# Editing a minibinder against the G domain of rat GTP-binding protein 4

The surface this binder covers is largely helical, with loops at its edges. It belongs to the OBG-type G domain of GTP-binding protein 4 from Rattus norvegicus.

Target sequence: RTLLLCGYPNVGKSSFINKVTRADVDVQPYAFTTKSLFVGHVDYKYLRWQVVDTPGILDHPLEDRNTIEMQAITALAHLRAAVLYVMDLSEQCGHGLKEQLGLFQNIRPLFINKPLIVVASKCEVKRIAELSEEDQKIFLDLQAEGFPVIETSTLTEEGVIQVKTEACDRLL

Starting binder, 81 residues: GILFDEPSVKENDDYYEIRLEYDGDEVDLDDEEDVEEIRNTAKNIHKVLKKMNKKLGDYDLKIYKEDGKVYAVMKIYKKKQ

Predicted structure:
């Protein structure tokens, strides 16, 4: 049972995994790539869950015909997981919310048969309600498509447990 | 650790071959919903891979059962450029 973290770099994925696993995180090589997996564990409903971050795999376009990259993508598509797509409300990651939505739409077909939760991170800096009407619509549209949207802060711990329980319950 | 049952990817001159393995207890080839789920998974993998590598073309899919396991084998053809 796996929770898979996705999103641009610096949206708060590493902070989330550290908080939900209480900083019990291993770095593991991905078997056939130079990329690393950040793997934490959390117990929920008498099961050991893996919380996985895969930086450098789903956060940029790949132009290479490399079989290693194709294996990684295919393995992630085949993985039994709930997906946590992290969007940085503060835009401190260096990408605007429209750009972050663009990445979501590009990788979304990979996860069509997986439960997916939109994690609206860094809510201590900026709330969805404080966004422009245009940016608020991004999240309203995601909710209308059936994706839960949960505001989180790894600083205050707001929403972190809620995301964990929602994702785990939807995968069970 | 997190070791998936990883699909295999092999490169040939004109195409890539991707092999997906399913546990025979989890998939019934006589159930149209199970087969359609495999087809949709292959379609979605292809769609994502094409966005990441513009040199990939169309694909063929073969689904079969062997030794209590179900295999889905994709051939993704290379574009001629």

The structures here are computed, and every verdict rests on a prediction rather than a measured affinity.

One target helix presents Thr67, Met70, Gln71, Ile73, Thr74, Ala75, Ala77 and His78, following a loop that holds Leu62. Another offers Asn106, Ile107, Pro109 and Leu110. The binder meets them with two strands, its first helix and nearby loops. Each step edits the parent, meaning the best design so far.

## Step 1: p.Ala42Leu

Ala42, in the binder's first helix, has no stable contact with the target. Through p.Ala42Leu, predicted affinity rises sharply, and this design becomes the parent.

Leu42 makes no stable contact either. Elsewhere, binder Leu20 gains target Thr74, while binder Asn44 loses target Ile112. The contacts do not explain the gain, though leucine may fill out the binder's own core.

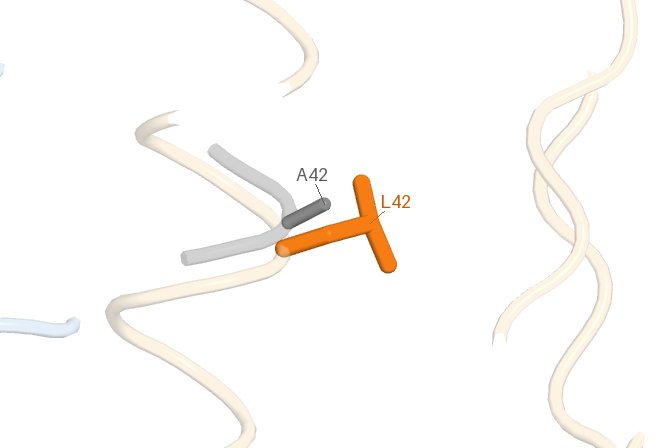
The p.Ala42Leu site, with no target residue near enough to draw; close-ups show old side chains gray, new ones orange and target residues blue. These views use one predicted model apiece and draw its polar contacts as dashes; the text counts only contacts that most of the models share.

## Step 2: p.Leu3Val and p.Glu21Lys

Binder loop residue Leu3 touches target Leu37, Val52 and Leu79, and Glu21, in the second strand, makes a backbone hydrogen bond to target His78. The pair is worth a look because it improves predicted binding, and both edits carry forward.

Neither new residue holds a stable contact. Binder Phe4 trades its earlier partners for target His78, and binder Pro7 gains target Phe32. This step alone cannot credit either edit.

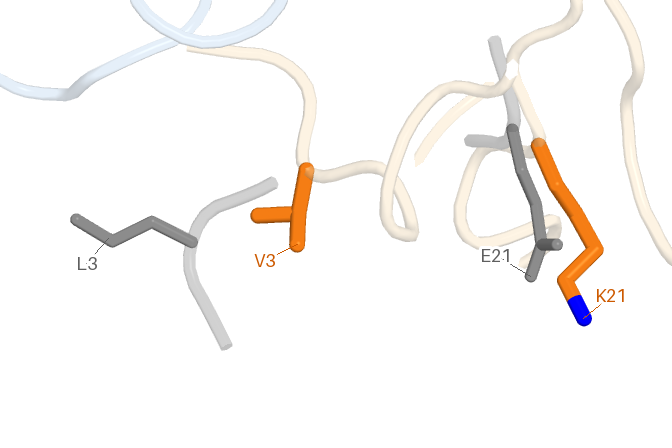
The p.Leu3Val and p.Glu21Lys sites, with the old binder laid onto the new pose and no target residue near enough to draw.

## Step 3: p.Glu11Gln and p.Leu20Phe

On the binder's strands, Glu11 grazes target Thr67, and Leu20 lies against target Thr74 and His78. Here's the takeaway for this pair: predicted binding deteriorates greatly.

Gln11 touches target Thr67 and Arg65, hydrogen bonding to the latter's backbone. Phe20 keeps leucine's partners, while binder Pro7 loses target Phe32. The ring may be too bulky, but the two edits cannot be separated.

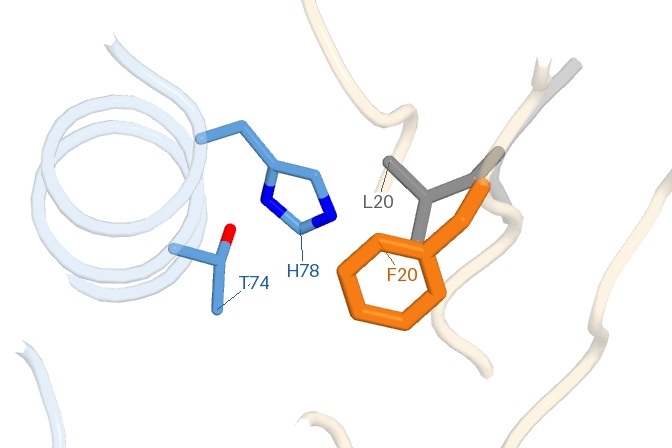
The p.Leu20Phe edit beside target Thr74 and His78.

## Step 4: p.Val48Ile

Val48, in the binder helix, nestles among target Ile107, Pro109 and Leu110. Versus the parent, p.Val48Ile is predicted to bind far worse.

Ile48 loses Ile107 and the pose shifts. Binder Met52 gains backbone hydrogen bonds to target Asp64 and Arg65, but binder Val9 leaves target Thr67 and Met70. One extra carbon seems enough to unseat a snug fit.

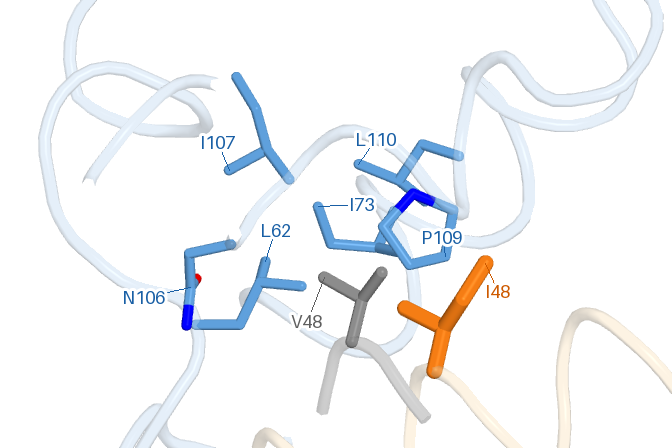
The p.Val48Ile edit among target Ile107, Pro109, Leu110 and their neighbors.

## Step 5: p.Asn44Leu

One turn earlier in the binder helix, Asn44 rests against target Pro109. The predicted effect of p.Asn44Leu on binding is strongly detrimental.

The variant cannot be placed reliably, so its contacts are unknown. Asparagine's polar amide may suit this partly exposed edge better than a hydrocarbon does.

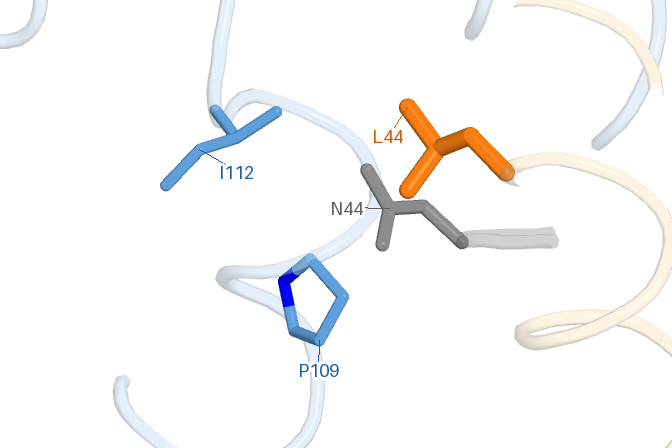
The p.Asn44Leu edit near target Pro109 and Ile112.

## Step 6: p.Val9Leu

Val9, in the binder's first strand, meets target Thr67, Met70 and Gln71. Applied to the parent, p.Val9Leu heavily disfavors predicted binding.

No dependable pose emerges. Valine branches close to the backbone, which suits a strand, and the longer leucine may hold that strand away from the target helix.

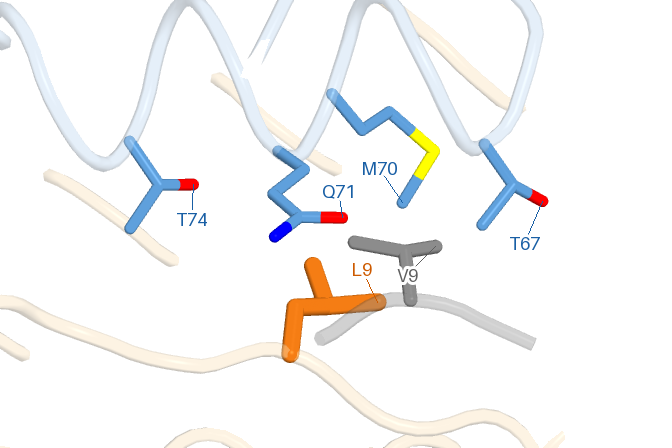
The p.Val9Leu edit facing target Thr67, Met70, Gln71 and Thr74.

## Step 7: p.Met52Ala

Late in the binder helix, Met52 touches target Leu58, Leu62 and Ile73, and its backbone hydrogen bonds to that of Leu62. With p.Met52Ala, predicted affinity falls steeply.

Ala52 retains only a touch on Leu62, without the hydrogen bond, and binder Val48 loses target Ile107. Methionine's long, flexible side chain probably fills a hydrophobic space that a methyl group leaves empty.

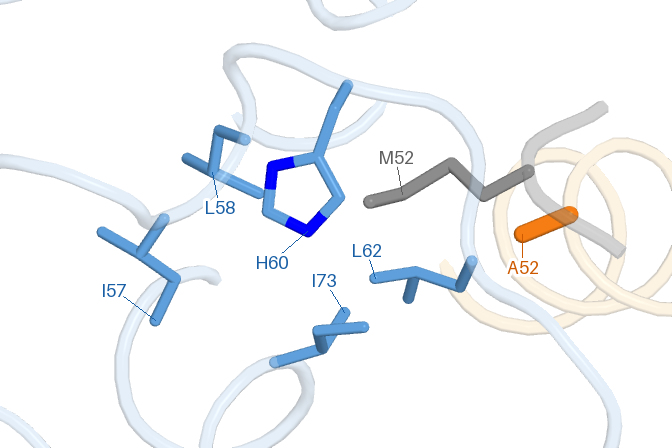
The p.Met52Ala edit near target Leu58, Leu62 and Ile73.

## Step 8: p.Tyr16Lys

Tyr16, in the binder's second strand, covers target Thr67 and Met70. The p.Tyr16Lys edit deserves a look because it severely impairs predicted binding.

The modelled placement is too uncertain to read. A broad ring can shield methionine from water, which a thin, charged lysine probably does poorly.

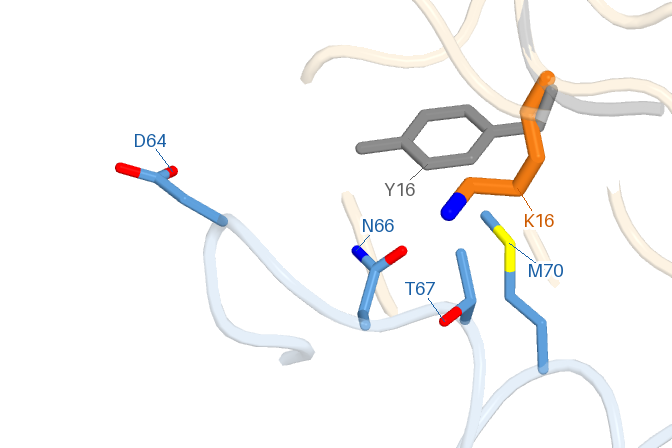
The p.Tyr16Lys variant laid onto the earlier pose, near target Asp64, Thr67 and Met70.

## Step 9: p.Glu6Ile and p.Val48Met

Binder loop residue Glu6 touches target Phe32 and hydrogen bonds to target Gln71, while Val48 sits against target Ile107, Pro109 and Leu110. The takeaway for this pair is that predicted binding deteriorates badly.

There is no trustworthy pose. Isoleucine lacks glutamate's hydrogen-bonding group, and methionine may crowd position 48. Either or both could be responsible.

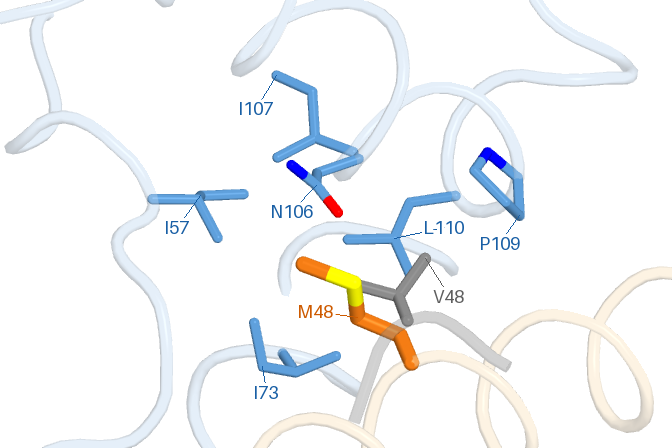
The p.Val48Met edit near target Ile73, Ile107, Pro109 and Leu110.

## Step 10: p.Val48Arg

The binder's Val48 again starts in the nonpolar patch of target Ile107, Pro109 and Leu110. Compared with the parent, p.Val48Arg is expected to bind much worse.

It finds no convincing placement. Arginine adds charge as well as length, but excess size is the simplest explanation covering isoleucine and methionine too.

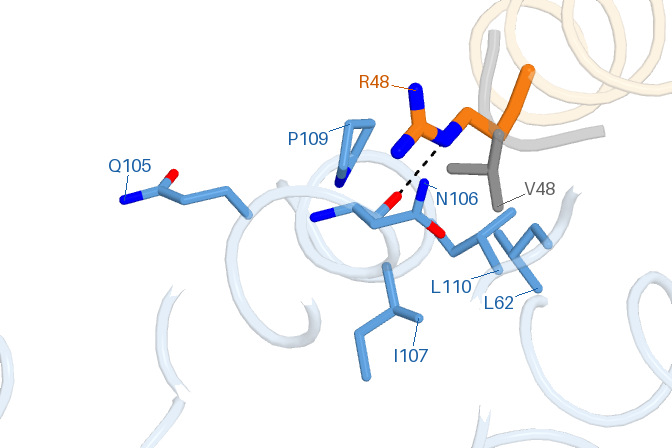
The p.Val48Arg edit near target Asn106, Ile107, Pro109 and Leu110.

## Step 11: p.Leu42Met

The binder's Leu42 has no lasting partner on the target. The computed effect of p.Leu42Met on binding is markedly detrimental.

Met42 has none either, so the contacts offer no explanation. If this position supports the binder's fold, leucine's branched shape may matter as much as its hydrophobicity.

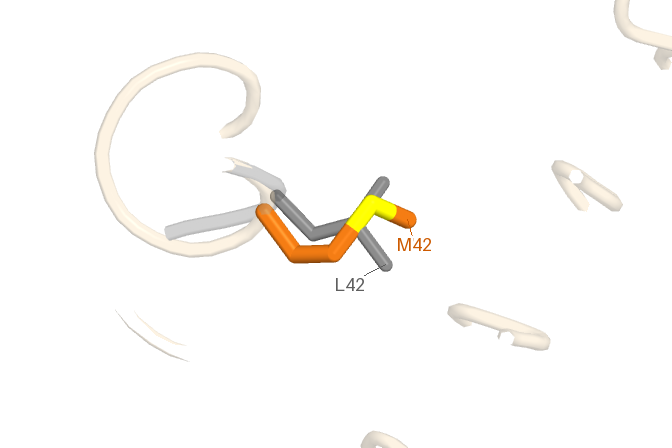
The p.Leu42Met site, with no target residue near enough to draw.

## Step 12: p.Leu49Tyr

Leu49, in the binder helix, leans on target Met70 and Ile73. Applied to the parent, p.Leu49Tyr strongly disfavors predicted binding.

Tyr49 keeps both partners, reaches target Leu62, and hydrogen bonds to target Thr74 and the Met70 backbone. Meanwhile binder Pro7 loses target Phe32, and binder Asn53 loses Leu62. The ring may cost more in overall fit than its new bonds repay.

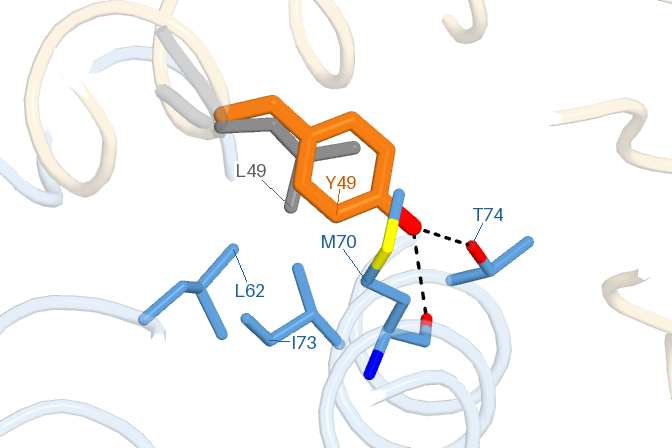
The p.Leu49Tyr edit among target Leu62, Met70, Ile73 and Thr74.

## Step 13: p.Leu42Ala

This edit returns the binder's Leu42, which has no stable target contact, to alanine. Through p.Leu42Ala, predicted affinity drops sharply.

Ala42 also stays clear of the target. Binder Ile2 picks up target Gln28, Leu37 and Val39, but binder Val9 loses target Met70 and binder Leu20 loses target Thr74. Together with step 1, this suggests that Leu42 helps position the strands indirectly.

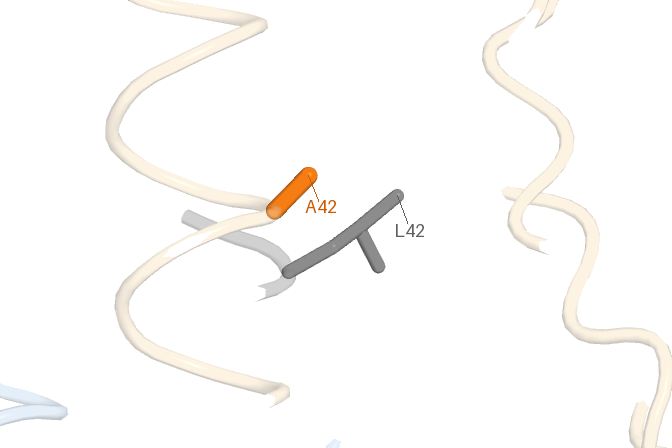
The p.Leu42Ala site, with no target residue near enough to draw.

## Step 14: p.Tyr22Glu and p.Ile45Ser

Tyr22, in the binder's second strand, brushes target His78, and Ile45, in its helix, sits on target Thr74 and Ala77. The pair merits attention because it greatly impairs predicted binding.

No pose is reliable. Both edits replace largely nonpolar bulk with smaller polar groups, plausibly leaving the target helix uncovered, though their shares are unknown.

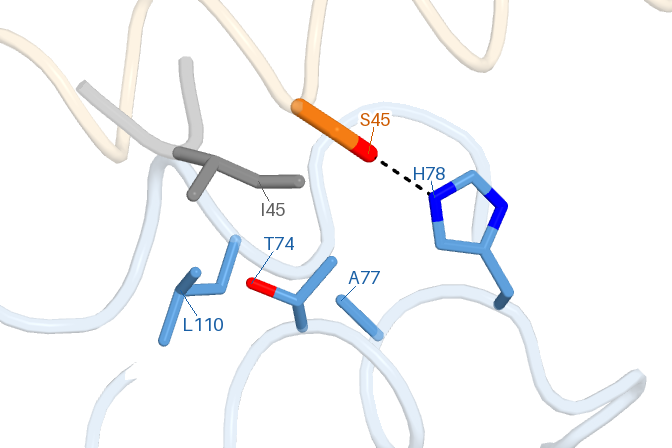
The p.Ile45Ser edit near target Thr74, Ala77, His78 and Leu110.

## Step 15: p.Pro7Leu and p.Leu49Trp

Binder loop residue Pro7 touches target Phe32, Thr74 and Ala75, with a backbone hydrogen bond to target Gln71. Binder Leu49 touches target Met70 and Ile73. Here's the takeaway: with both edits, predicted binding deteriorates steeply.

The pose moves. Leu7 still touches proline's partners but loses the hydrogen bond, and Trp49 gives up Ile73 while hydrogen bonding to Thr74. Crowding at position 49 would echo step 12, but losing proline could also contribute.

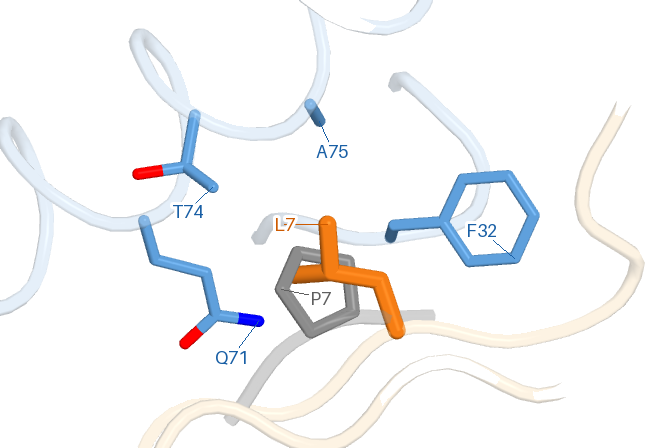
The p.Pro7Leu edit near target Phe32, Gln71, Thr74 and Ala75.

## Step 16: p.Val3Leu

Val3, in the binder's opening loop, makes no stable contact, and this edit restores the original leucine. Versus the parent, p.Val3Leu is predicted to bind better, and it becomes the new parent.

Leu3 reaches target His78, which binder Phe4 and Leu20 release, so the extra length may help. The design now differs from that of step 1 only by p.Glu21Lys, which points to lysine as the useful edit in step 2, for reasons the contacts leave unclear.

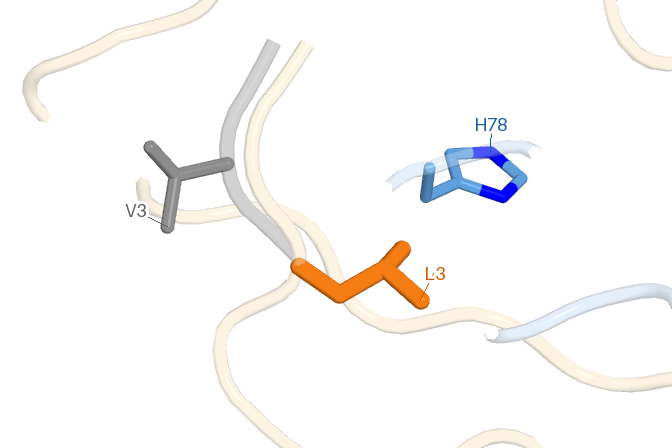
The p.Val3Leu edit beside target His78.

## Step 17: p.Lys51Asn

Lys51, in the binder helix, lies along target Asn106. The predicted effect of p.Lys51Asn on binding is highly detrimental.

Asn51 keeps that contact and adds a hydrogen bond to the Asn106 backbone. However, binder Leu3, Ile45 and Leu56 lose target His78, Leu110 and Met70, respectively. Asparagine suits helices less well than lysine and may subtly disturb the fit.

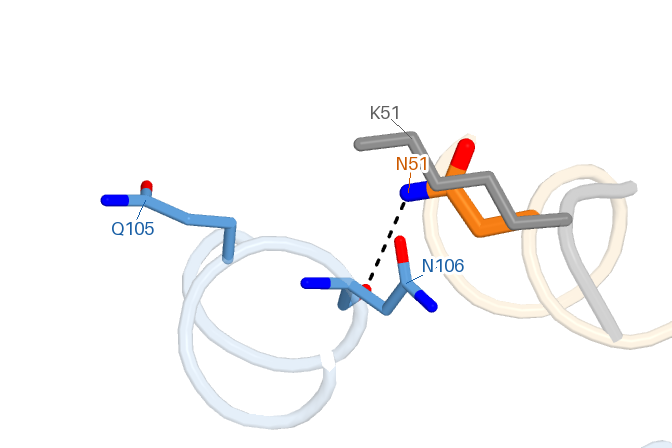
The p.Lys51Asn edit near target Gln105 and Asn106.

## Step 18: p.Pro7Ala

The binder's Pro7 now touches target Gln71, Thr74 and Ala75, keeping its backbone hydrogen bond to Gln71. Applied to the parent, p.Pro7Ala heavily disfavors predicted binding.

The variant has no credible pose. Proline's ring probably holds the loop in shape, a job that neither alanine nor leucine would do.

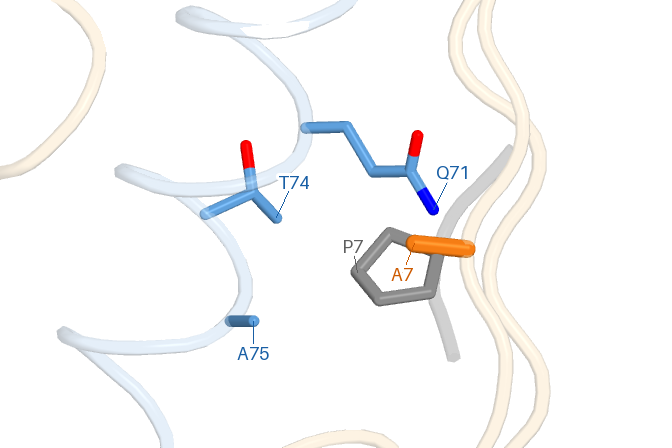
The p.Pro7Ala variant laid onto the earlier pose, near target Gln71, Thr74 and Ala75.

## The final design

The best design is that of step 16, carrying p.Glu21Lys and p.Ala42Leu. It is predicted to bind far better than the start, with a confidently modelled interface, although neither changed residue makes a stable target contact.

Final sequence: GILFDEPSVKENDDYYEIRLKYDGDEVDLDDEEDVEEIRNTLKNIHKVLKKMNKKLGDYDLKIYKEDGKVYAVMKIYKKKQ

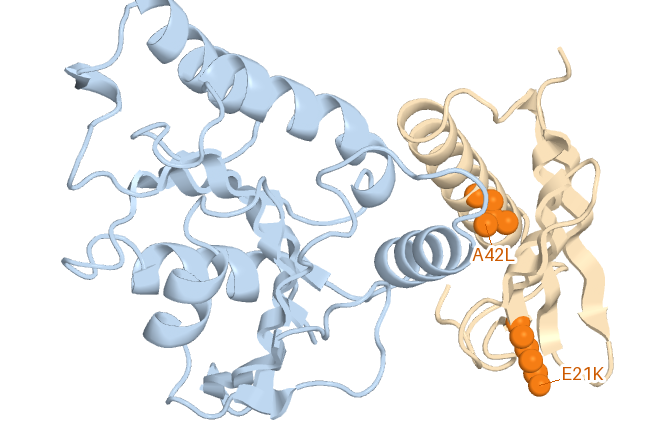
The final complex, with the target pale blue, the binder pale orange and side chains that differ from the start as orange spheres.

## What this target wants from a binder

The predictions favor closely fitted, mostly nonpolar side chains. Along the target helix, the binder offers rigid Pro7 to Gln71, Thr74 and Ala75, compact Val9 and aromatic Tyr16 to Thr67 and Met70, and Leu3 to His78. Binder Leu20, Tyr22 and Ile45 add cover, though they are only tested in paired edits.

In the binder helix, the predictions favor small Val48 against target Ile107, Pro109 and Leu110, medium Leu49 against target Met70 and Ile73, and long Met52 against target Leu62 and Ile73. At the margins they prefer polar Asn44 and Lys51, and away from direct contact, Leu42 and Lys21.

They argue against enlarging binder positions 9, 48 or 49, shrinking Met52, replacing Pro7, or putting charge at 16 or 48. They also caution against trading fit for hydrogen bonds, since several variants gain such bonds and are still predicted to bind far worse.